The target was a DUF3572 domain-containing protein from an unclassified alphaproteobacterium, and the binder was a nanobody; each chain is numbered sequentially from its first residue.

Target sequence: MILKNPIIPSDTAETIALRALAYVVGRDTALKQLIAQTGVAPSSLHERASDPALLAGVLDFLFSNETFLVDFCEIEGFSPDNLDHVRQALSGAPTDW

Starting nanobody, the first baseline: QVQLVESGGGLVQAGGSLRLSCTASGRNLGLFDVAWFRQAPGKERDRVSAIGSIRGSTWYHDSVKGRFTISRDNAKNTVYLQMNSLKPEDTAVYYCAARSLLDPDRSAEGAYWGQGTQVTVSS

Folding the sequences together gives this model.
Amino acid sequence: MILKNPIIPSDTAETIALRALAYVVGRDTALKQLIAQTGVAPSSLHERASDPALLAGVLDFLFSNETFLVDFCEIEGFSPDNLDHVRQALSGAPTDW
Amino acid sequence: QVQLVESGGGLVQAGGSLRLSCTASGRNLGLFDVAWFRQAPGKERDRVSAIGSIRGSTWYHDSVKGRFTISRDNAKNTVYLQMNSLKPEDTAVYYCAARSLLDPDRSAEGAYWGQGTQVTVSS
């Protein structure tokens, strides 16, 4: 049986992604790993908290770091699959180069 | 800073295949959007293919669809371009470029670029 993925409204997706950003910045180990893996300036996290591209990048970081992903999902009551649908709602195909 | 190194270019006869590699150091390339570009002498640099930072959403220029496949191996911090059924028109210097969604400078000038690798397809 193939289940159709649900479509998440973008404003709901941004709210959930903001919680992911808060999770990362509130935990020293997660924040240090985000900076090490991406080179993001910490000031960008504060200044651009409403930017969907930044929020998508934070979710991508969680997906690449299973320990943080599982912890965040448990805290928020999400499955990783539900969070994947949230991520898909934030940005389209990588075509704007 | 991210440093990108392309490899896998060379001389191949029409109808042949090559696999290009773009390997990063310094950062986790899996968290970057990566694109392959090519530039033939006297021409503008053209985007060939791209892969997103999550789940591998992909894009292909119409001229390469069905012949080229972009993929990533995050364990090796590497993005590949498998090029099949090569034509003389594919002759160019191929570049990989990486852009983080977390970087406020989303312009092409703000992306990280490799040095390029030559692909030459003889008839």

Every structure and every effect on binding described here was computed by a prediction model, not measured, so each is best read as a reasonable guess.

The first variant carried R106V, in CDR3 of the nanobody. In the baseline, R106 made only slight contact with the target's A53. The substitution was predicted to diminish binding greatly, and the baseline stayed as it was. V106 had no steady contact with the target. Elsewhere, the side chain of the binder's R27 lost its hydrogen bond to the backbone of the target's A36, and P104 no longer touched R48, while L31 gained contact with Q37. Valine is shorter than arginine and uncharged, but so large an effect from a residue that touched so little is not really explained by the contacts.

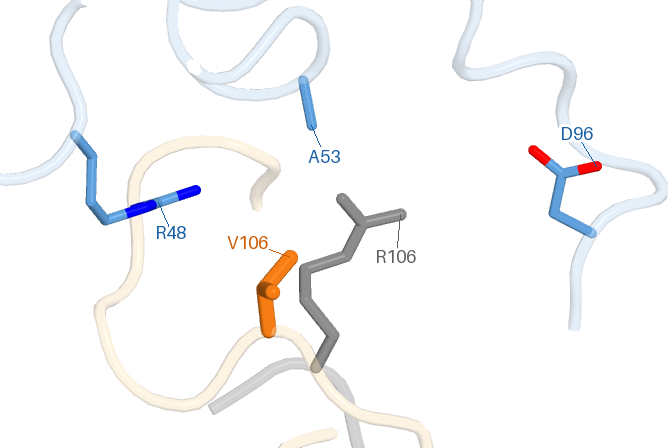
The R106V substitution, with the old side chain in gray, the new one in orange and the target's R48, A53 and D96 in blue. Dashes in these pictures mark polar contacts in a single prediction; the text counts only contacts that most of the models share.

The next variant changed CDR2 with S53G. The serine had formed a hydrogen bond with the target's D60. Predicted affinity was lower than the baseline's, and the substitution was not kept. G53 merely grazed D60. Having no side chain, glycine could not replace the serine's hydrogen bond, which probably accounts for at least part of the loss. New contacts did appear nearby: D33 met P94, and the side chains of R47 and S57 hydrogen-bonded to the backbones of P94 and A93. They evidently did not make up the difference.

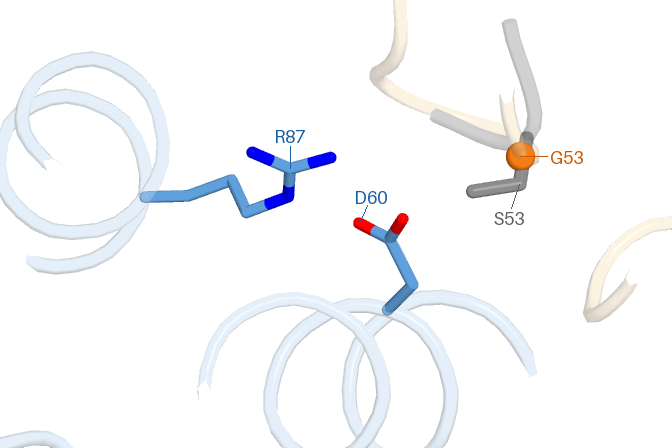
The S53G substitution, shown with the target's D60 and R87.

A double variant followed, S57I + L102E. S57, in CDR2, had only brushed the target's P94. L102, in CDR3, was far more involved: its side chain lay among L34, T38, V40, L54 and G57, and its backbone hydrogen-bonded to R48. Together the two substitutions were computed to be strongly unfavorable, so the baseline was unchanged. The model placed neither new residue reliably. A charged glutamate was probably a poor match for the largely nonpolar surroundings of position 102, but because both substitutions were made at once, the loss cannot be assigned to either one.

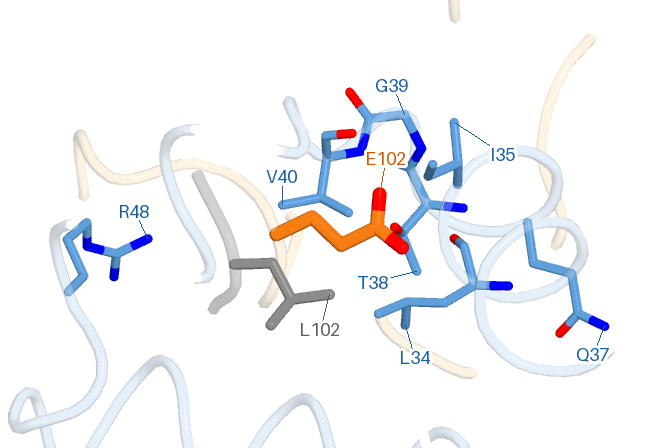
The L102E substitution laid onto the earlier design's pose, with the target's L34, I35, Q37, T38, G39, V40 and R48.

A98Y came next, in CDR3. The small A98 had been in marginal contact with the target's W97. This substitution was predicted to destabilize the complex severely, and it was dropped. Y98 touched W97 no more firmly than alanine had. Meanwhile R27 lost its hydrogen bond to the backbone of A36 and its contact with Q37, and W59 lost its contact with T95. L31 did gain contact with Q37, and D33 with P94 and W97. One plausible reading is that the much larger tyrosine disturbed its surroundings without earning a useful contact of its own.

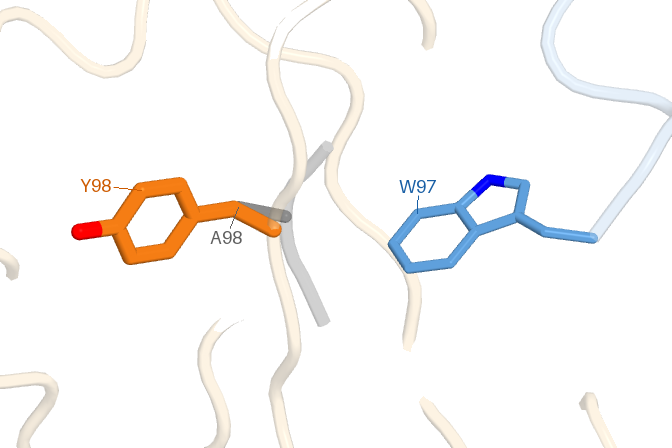
The A98Y substitution, shown with the target's W97.

In the L31R variant, the change fell in CDR1. L31 had rested against the target's T38, D60 and F61. Predicted affinity was much lower than the baseline's, which therefore remained in place. The model gave R31 no dependable position. Arginine is long and charged where leucine was compact and oily, so it was probably a poor substitute beside F61, even with the acidic D60 close by.

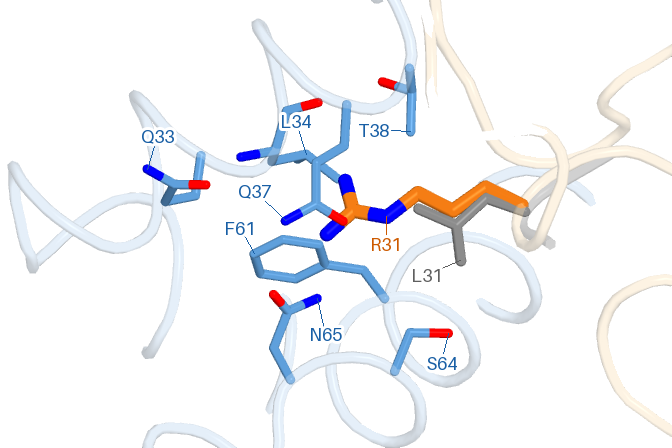
The L31R substitution laid onto the earlier design's pose, with the target's Q33, L34, Q37, T38, F61, S64 and N65.

G26N was also in CDR1, at a position that only skimmed the target's A36. It was predicted to improve binding, and G26N was carried forward into a new baseline. N26 skimmed A36 just as the glycine had, and no other contact changed. The contacts therefore offer no explanation for the gain.

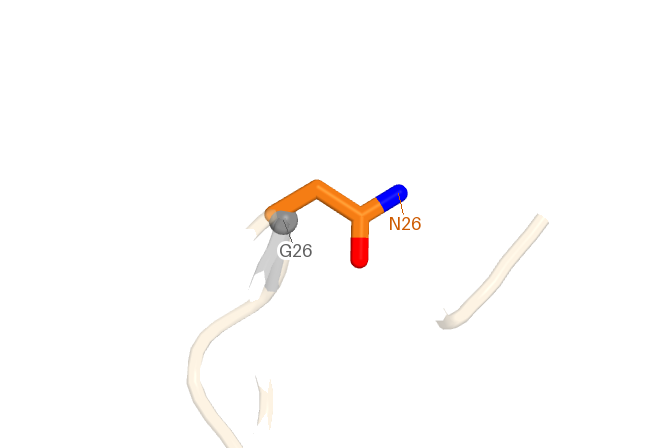
The G26N substitution, with no target residue close enough to be drawn.

On that new baseline, a double variant combined I54G in CDR2 with L101H in CDR3. I54 had lain against the target's D60 and S64, and L101 against A56 and G57. The pair was predicted to boost binding, and both substitutions joined the baseline. G54 had little left to do with D60, while the backbone of H101 now hydrogen-bonded to R48. The side chain of R47 lost its hydrogen bond to the backbone of T95. The isoleucine's oily side chain may have been of little value beside the charged D60, but this variant alone could not show which substitution mattered.

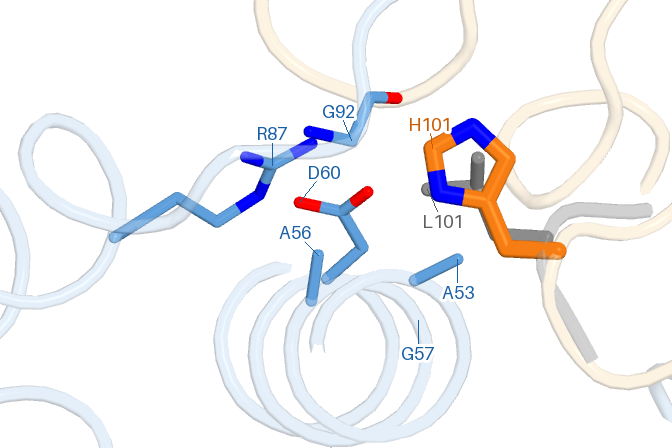
The L101H substitution, shown with the target's A53, A56, G57, D60, R87 and G92.

Another pair was R55Y + L102S. R55, in CDR2, formed a salt bridge with the target's D84; L102 still filled its place among L34, T38, V40, L54 and G57, with its backbone bonded to R48. The combination was computed to be highly unfavorable, and neither substitution was retained. Both new residues lacked a reliable position. Tyrosine cannot form the salt bridge, and serine is too small and polar to stand in for leucine, so either change could have contributed; the variant does not separate them.

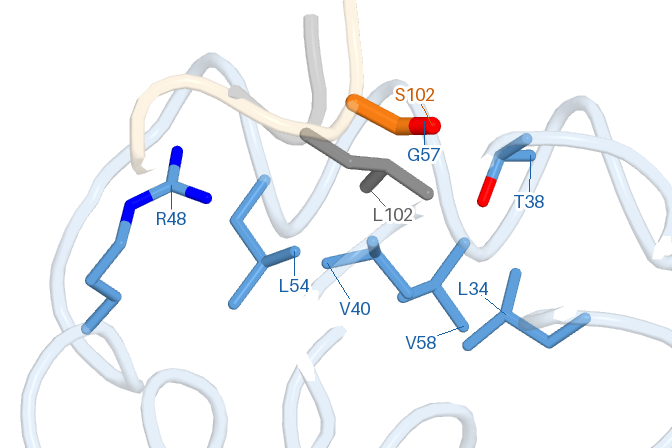
The L102S substitution, shown with the target's L34, T38, V40, R48, L54, G57 and V58.

N28G returned to CDR1. N28 was well anchored: its backbone paired with the backbone of the target's Q37, its side chain hydrogen-bonded to Q37 and S64, and it also lay against Q37. Its replacement was predicted to impair binding badly, so the asparagine stayed. G28 kept no steady contact with the target. R27 lost its hydrogen bond to the backbone of A36 and its contact with G39, and F32 came away from T38. Glycine has no side chain with which to form the asparagine's hydrogen bonds, which likely explains much of the loss.

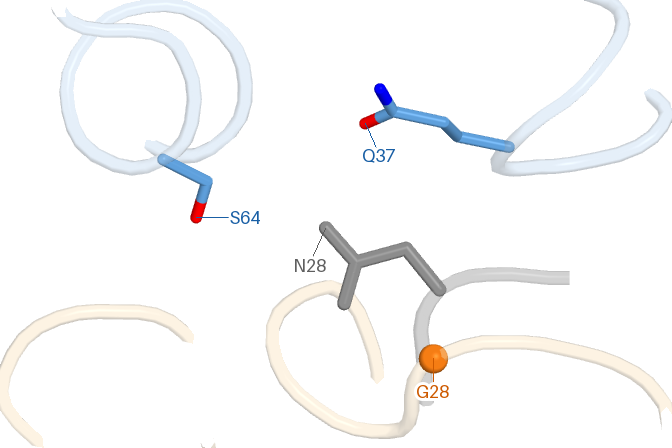
The N28G substitution, shown with the target's Q37 and S64.

Also in CDR1, F32Q altered an aromatic residue that sat against the target's T38. The substitution was predicted to diminish binding to a large degree, and the baseline stood. Q32 had only passing contact with Q37 and T38. R27 lost its hydrogen bond to the backbone of A36 and its contact with Q37, and N28 lost its bond to S64; the side chain of R47 gained one to the backbone of T95. The likely cause was the replacement of a bulky aromatic ring with a slimmer, polar side chain.

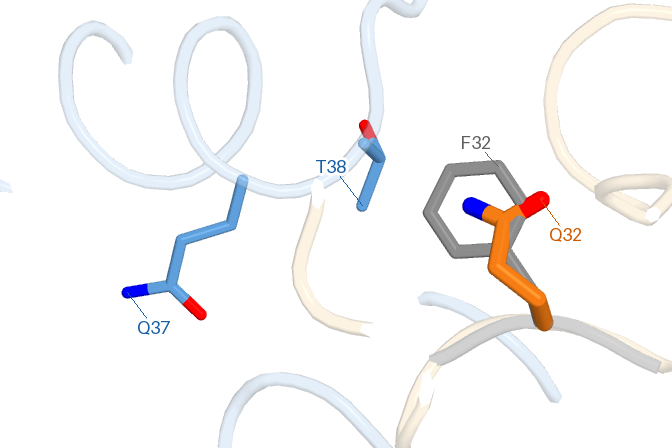
The F32Q substitution, shown with the target's Q37 and T38.

R27M then tested R27 directly. This CDR1 arginine used its side chain to hydrogen-bond to the backbone of the target's A36, and it lay along Q37, T38 and G39. Predicted affinity was lower with methionine, and the substitution was not adopted. M27 retained just a faint contact with Q37, though R47 again gained a hydrogen bond to the backbone of T95. Methionine is flexible and fairly long, but it cannot form the arginine's hydrogen bond, a probable reason for the decline.

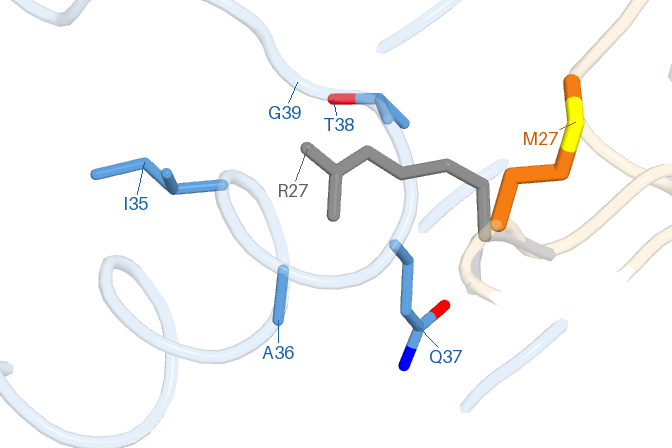
The R27M substitution, shown with the target's I35, A36, Q37, T38 and G39.

In CDR3, P104I replaced a proline that touched the target's R48. The change was predicted to leave binding essentially unaltered, and the proline was kept. I104 touched S44 instead. The backbone of D103 gained a hydrogen bond to R48, and the side chain of R47 gained one to the backbone of T95. One nonpolar residue had taken the place of another, and the edge of the interface seemed to tolerate the exchange.

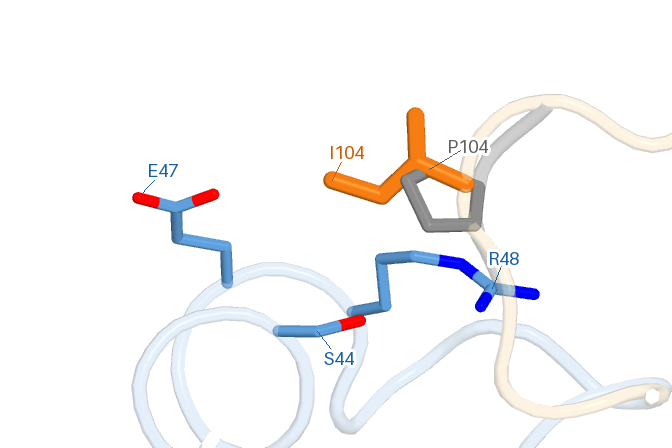
The P104I substitution, shown with the target's S44, E47 and R48.

L102F revisited a central CDR3 position. As before, L102 contacted L34, T38, V40, L54 and G57 of the target, and its backbone hydrogen-bonded to R48. The substitution was predicted to stabilize the complex, and F102 entered the baseline. It kept all the leucine's contacts and added L45 and V58, while its backbone now bonded to S44 as well as R48. L31 also gained contact with Q37, although N28 lost its bond to S64 and R106 lost a salt bridge with D51. The larger, still nonpolar side chain probably filled this region more completely.

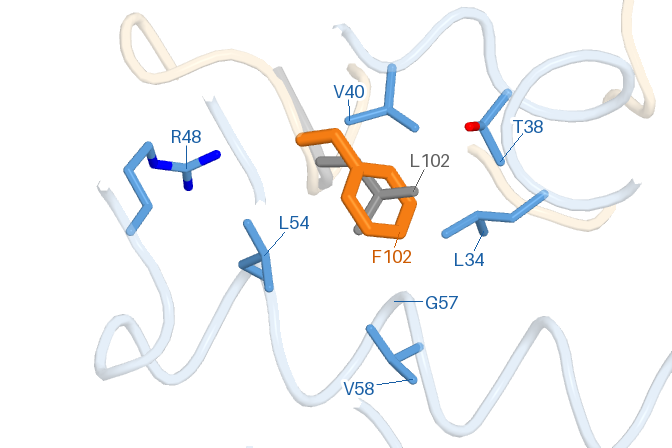
The L102F substitution, shown with the target's L34, T38, V40, R48, L54, G57 and V58.

H101L restored the starting residue at position 101 while leaving the rest of the baseline intact. H101's backbone hydrogen-bonded to the target's R48, its side chain bonded to the backbone of A53, and it lay against A53 and G57. Predicted binding was about the same with leucine, so histidine remained. L101 gave up both hydrogen bonds but touched A53, A56 and G57; R106 lost its contact with A53. Nonpolar contact may have compensated for the missing bonds. The result also suggested that L101H had not been the main source of the earlier paired gain, although F102 had since changed the surroundings.

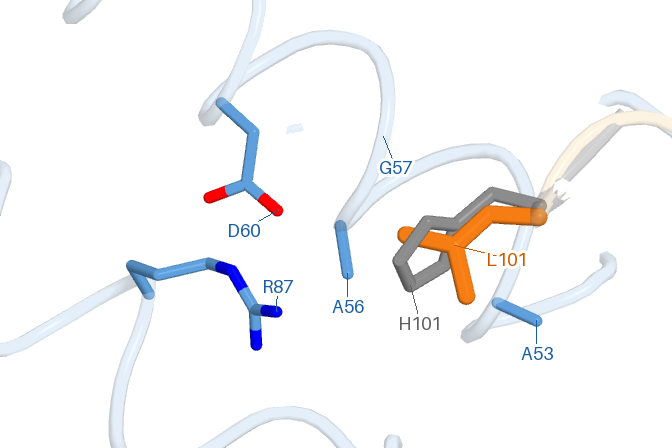
The H101L substitution, shown with the target's A53, A56, G57, D60 and R87.

G54H placed a larger side chain in CDR2, where G54 had scarcely met the target's D60. It was computed to be neither favorable nor unfavorable to any clear degree, and glycine was retained. H54 formed a hydrogen bond with D84 and lay against R87, while A108 gained contact with W97. Why these additions brought no predicted gain is not evident from the contacts.

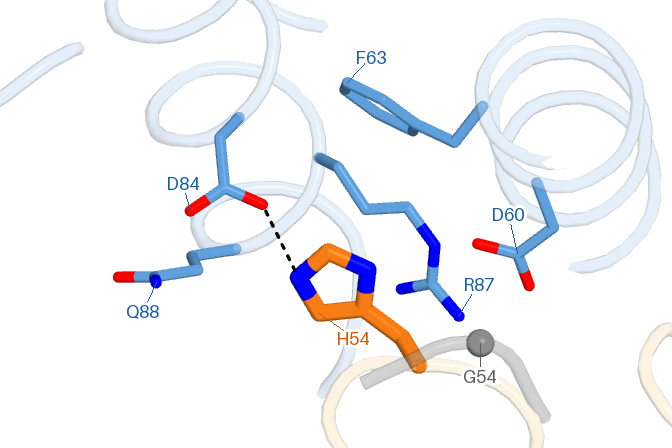
The G54H substitution, shown with the target's D60, F63, D84, R87 and Q88.

F102V trimmed the aromatic residue at position 102, which touched L34, T38, V40, L45, L54, G57 and V58 and whose backbone bonded to S44 and R48. It was predicted to impair binding, and the baseline kept its phenylalanine. V102 still met T38, V40, L54 and G57, and its backbone still bonded to R48, but the contacts with L34, L45 and V58 and the bond to S44 were gone. L31 also lost Q37. Valine is nonpolar too, so the shortfall was probably one of size.

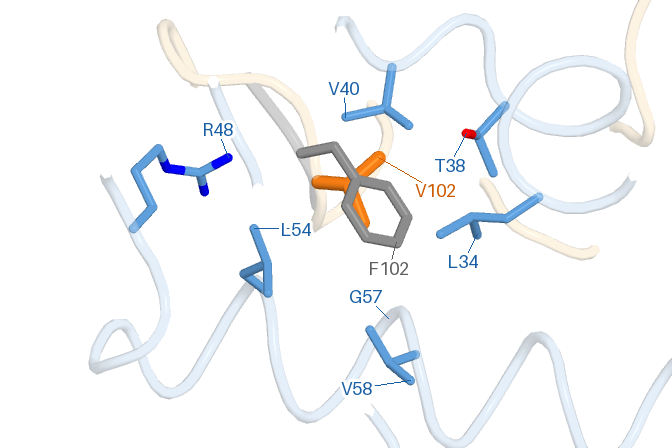
The F102V substitution, shown with the target's L34, T38, V40, R48, L54, G57 and V58.

The overall best design therefore combined G26N, I54G, L101H and L102F, and its predicted affinity was far higher than that of the starting nanobody.

Best design: QVQLVESGGGLVQAGGSLRLSCTASNRNLGLFDVAWFRQAPGKERDRVSAIGSGRGSTWYHDSVKGRFTISRDNAKNTVYLQMNSLKPEDTAVYYCAARSHFDPDRSAEGAYWGQGTQVTVSS

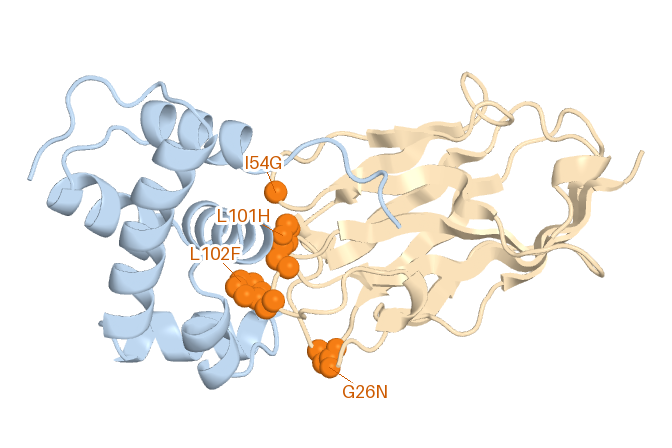
The whole final complex, with the target in pale blue, the binder in pale orange and the side chains that differ from the start as orange spheres.

For this target, the predictions favored a large, nonpolar side chain at position 102, set against L34, V40, L45, L54 and V58. Phenylalanine did better than leucine or valine, and the variants with glutamate or serine there fared very poorly, though each carried a second substitution. In CDR1, they favored R27 and N28 for their hydrogen bonds to A36 and Q37, an aromatic residue at 32 against T38, and a compact, oily residue at 31 near F61. In CDR2, a small polar residue at 53 suited D60. R55 probably deserves to be kept for its salt bridge with D84, but it was changed only alongside L102.

Positions 101 and 104 appeared tolerant, as did 54 between glycine and histidine; the benefit of removing isoleucine from 54 is likely but not isolated. N26 and R106 were both favored for reasons the contacts do not reveal. Around the target's W97, the small A98 was preferred to tyrosine, while R99, which pairs with D96, was never tested. The main things to avoid were charge or small polar groups at 102, arginine at 31, glycine at 28 or 53, and added bulk at 98.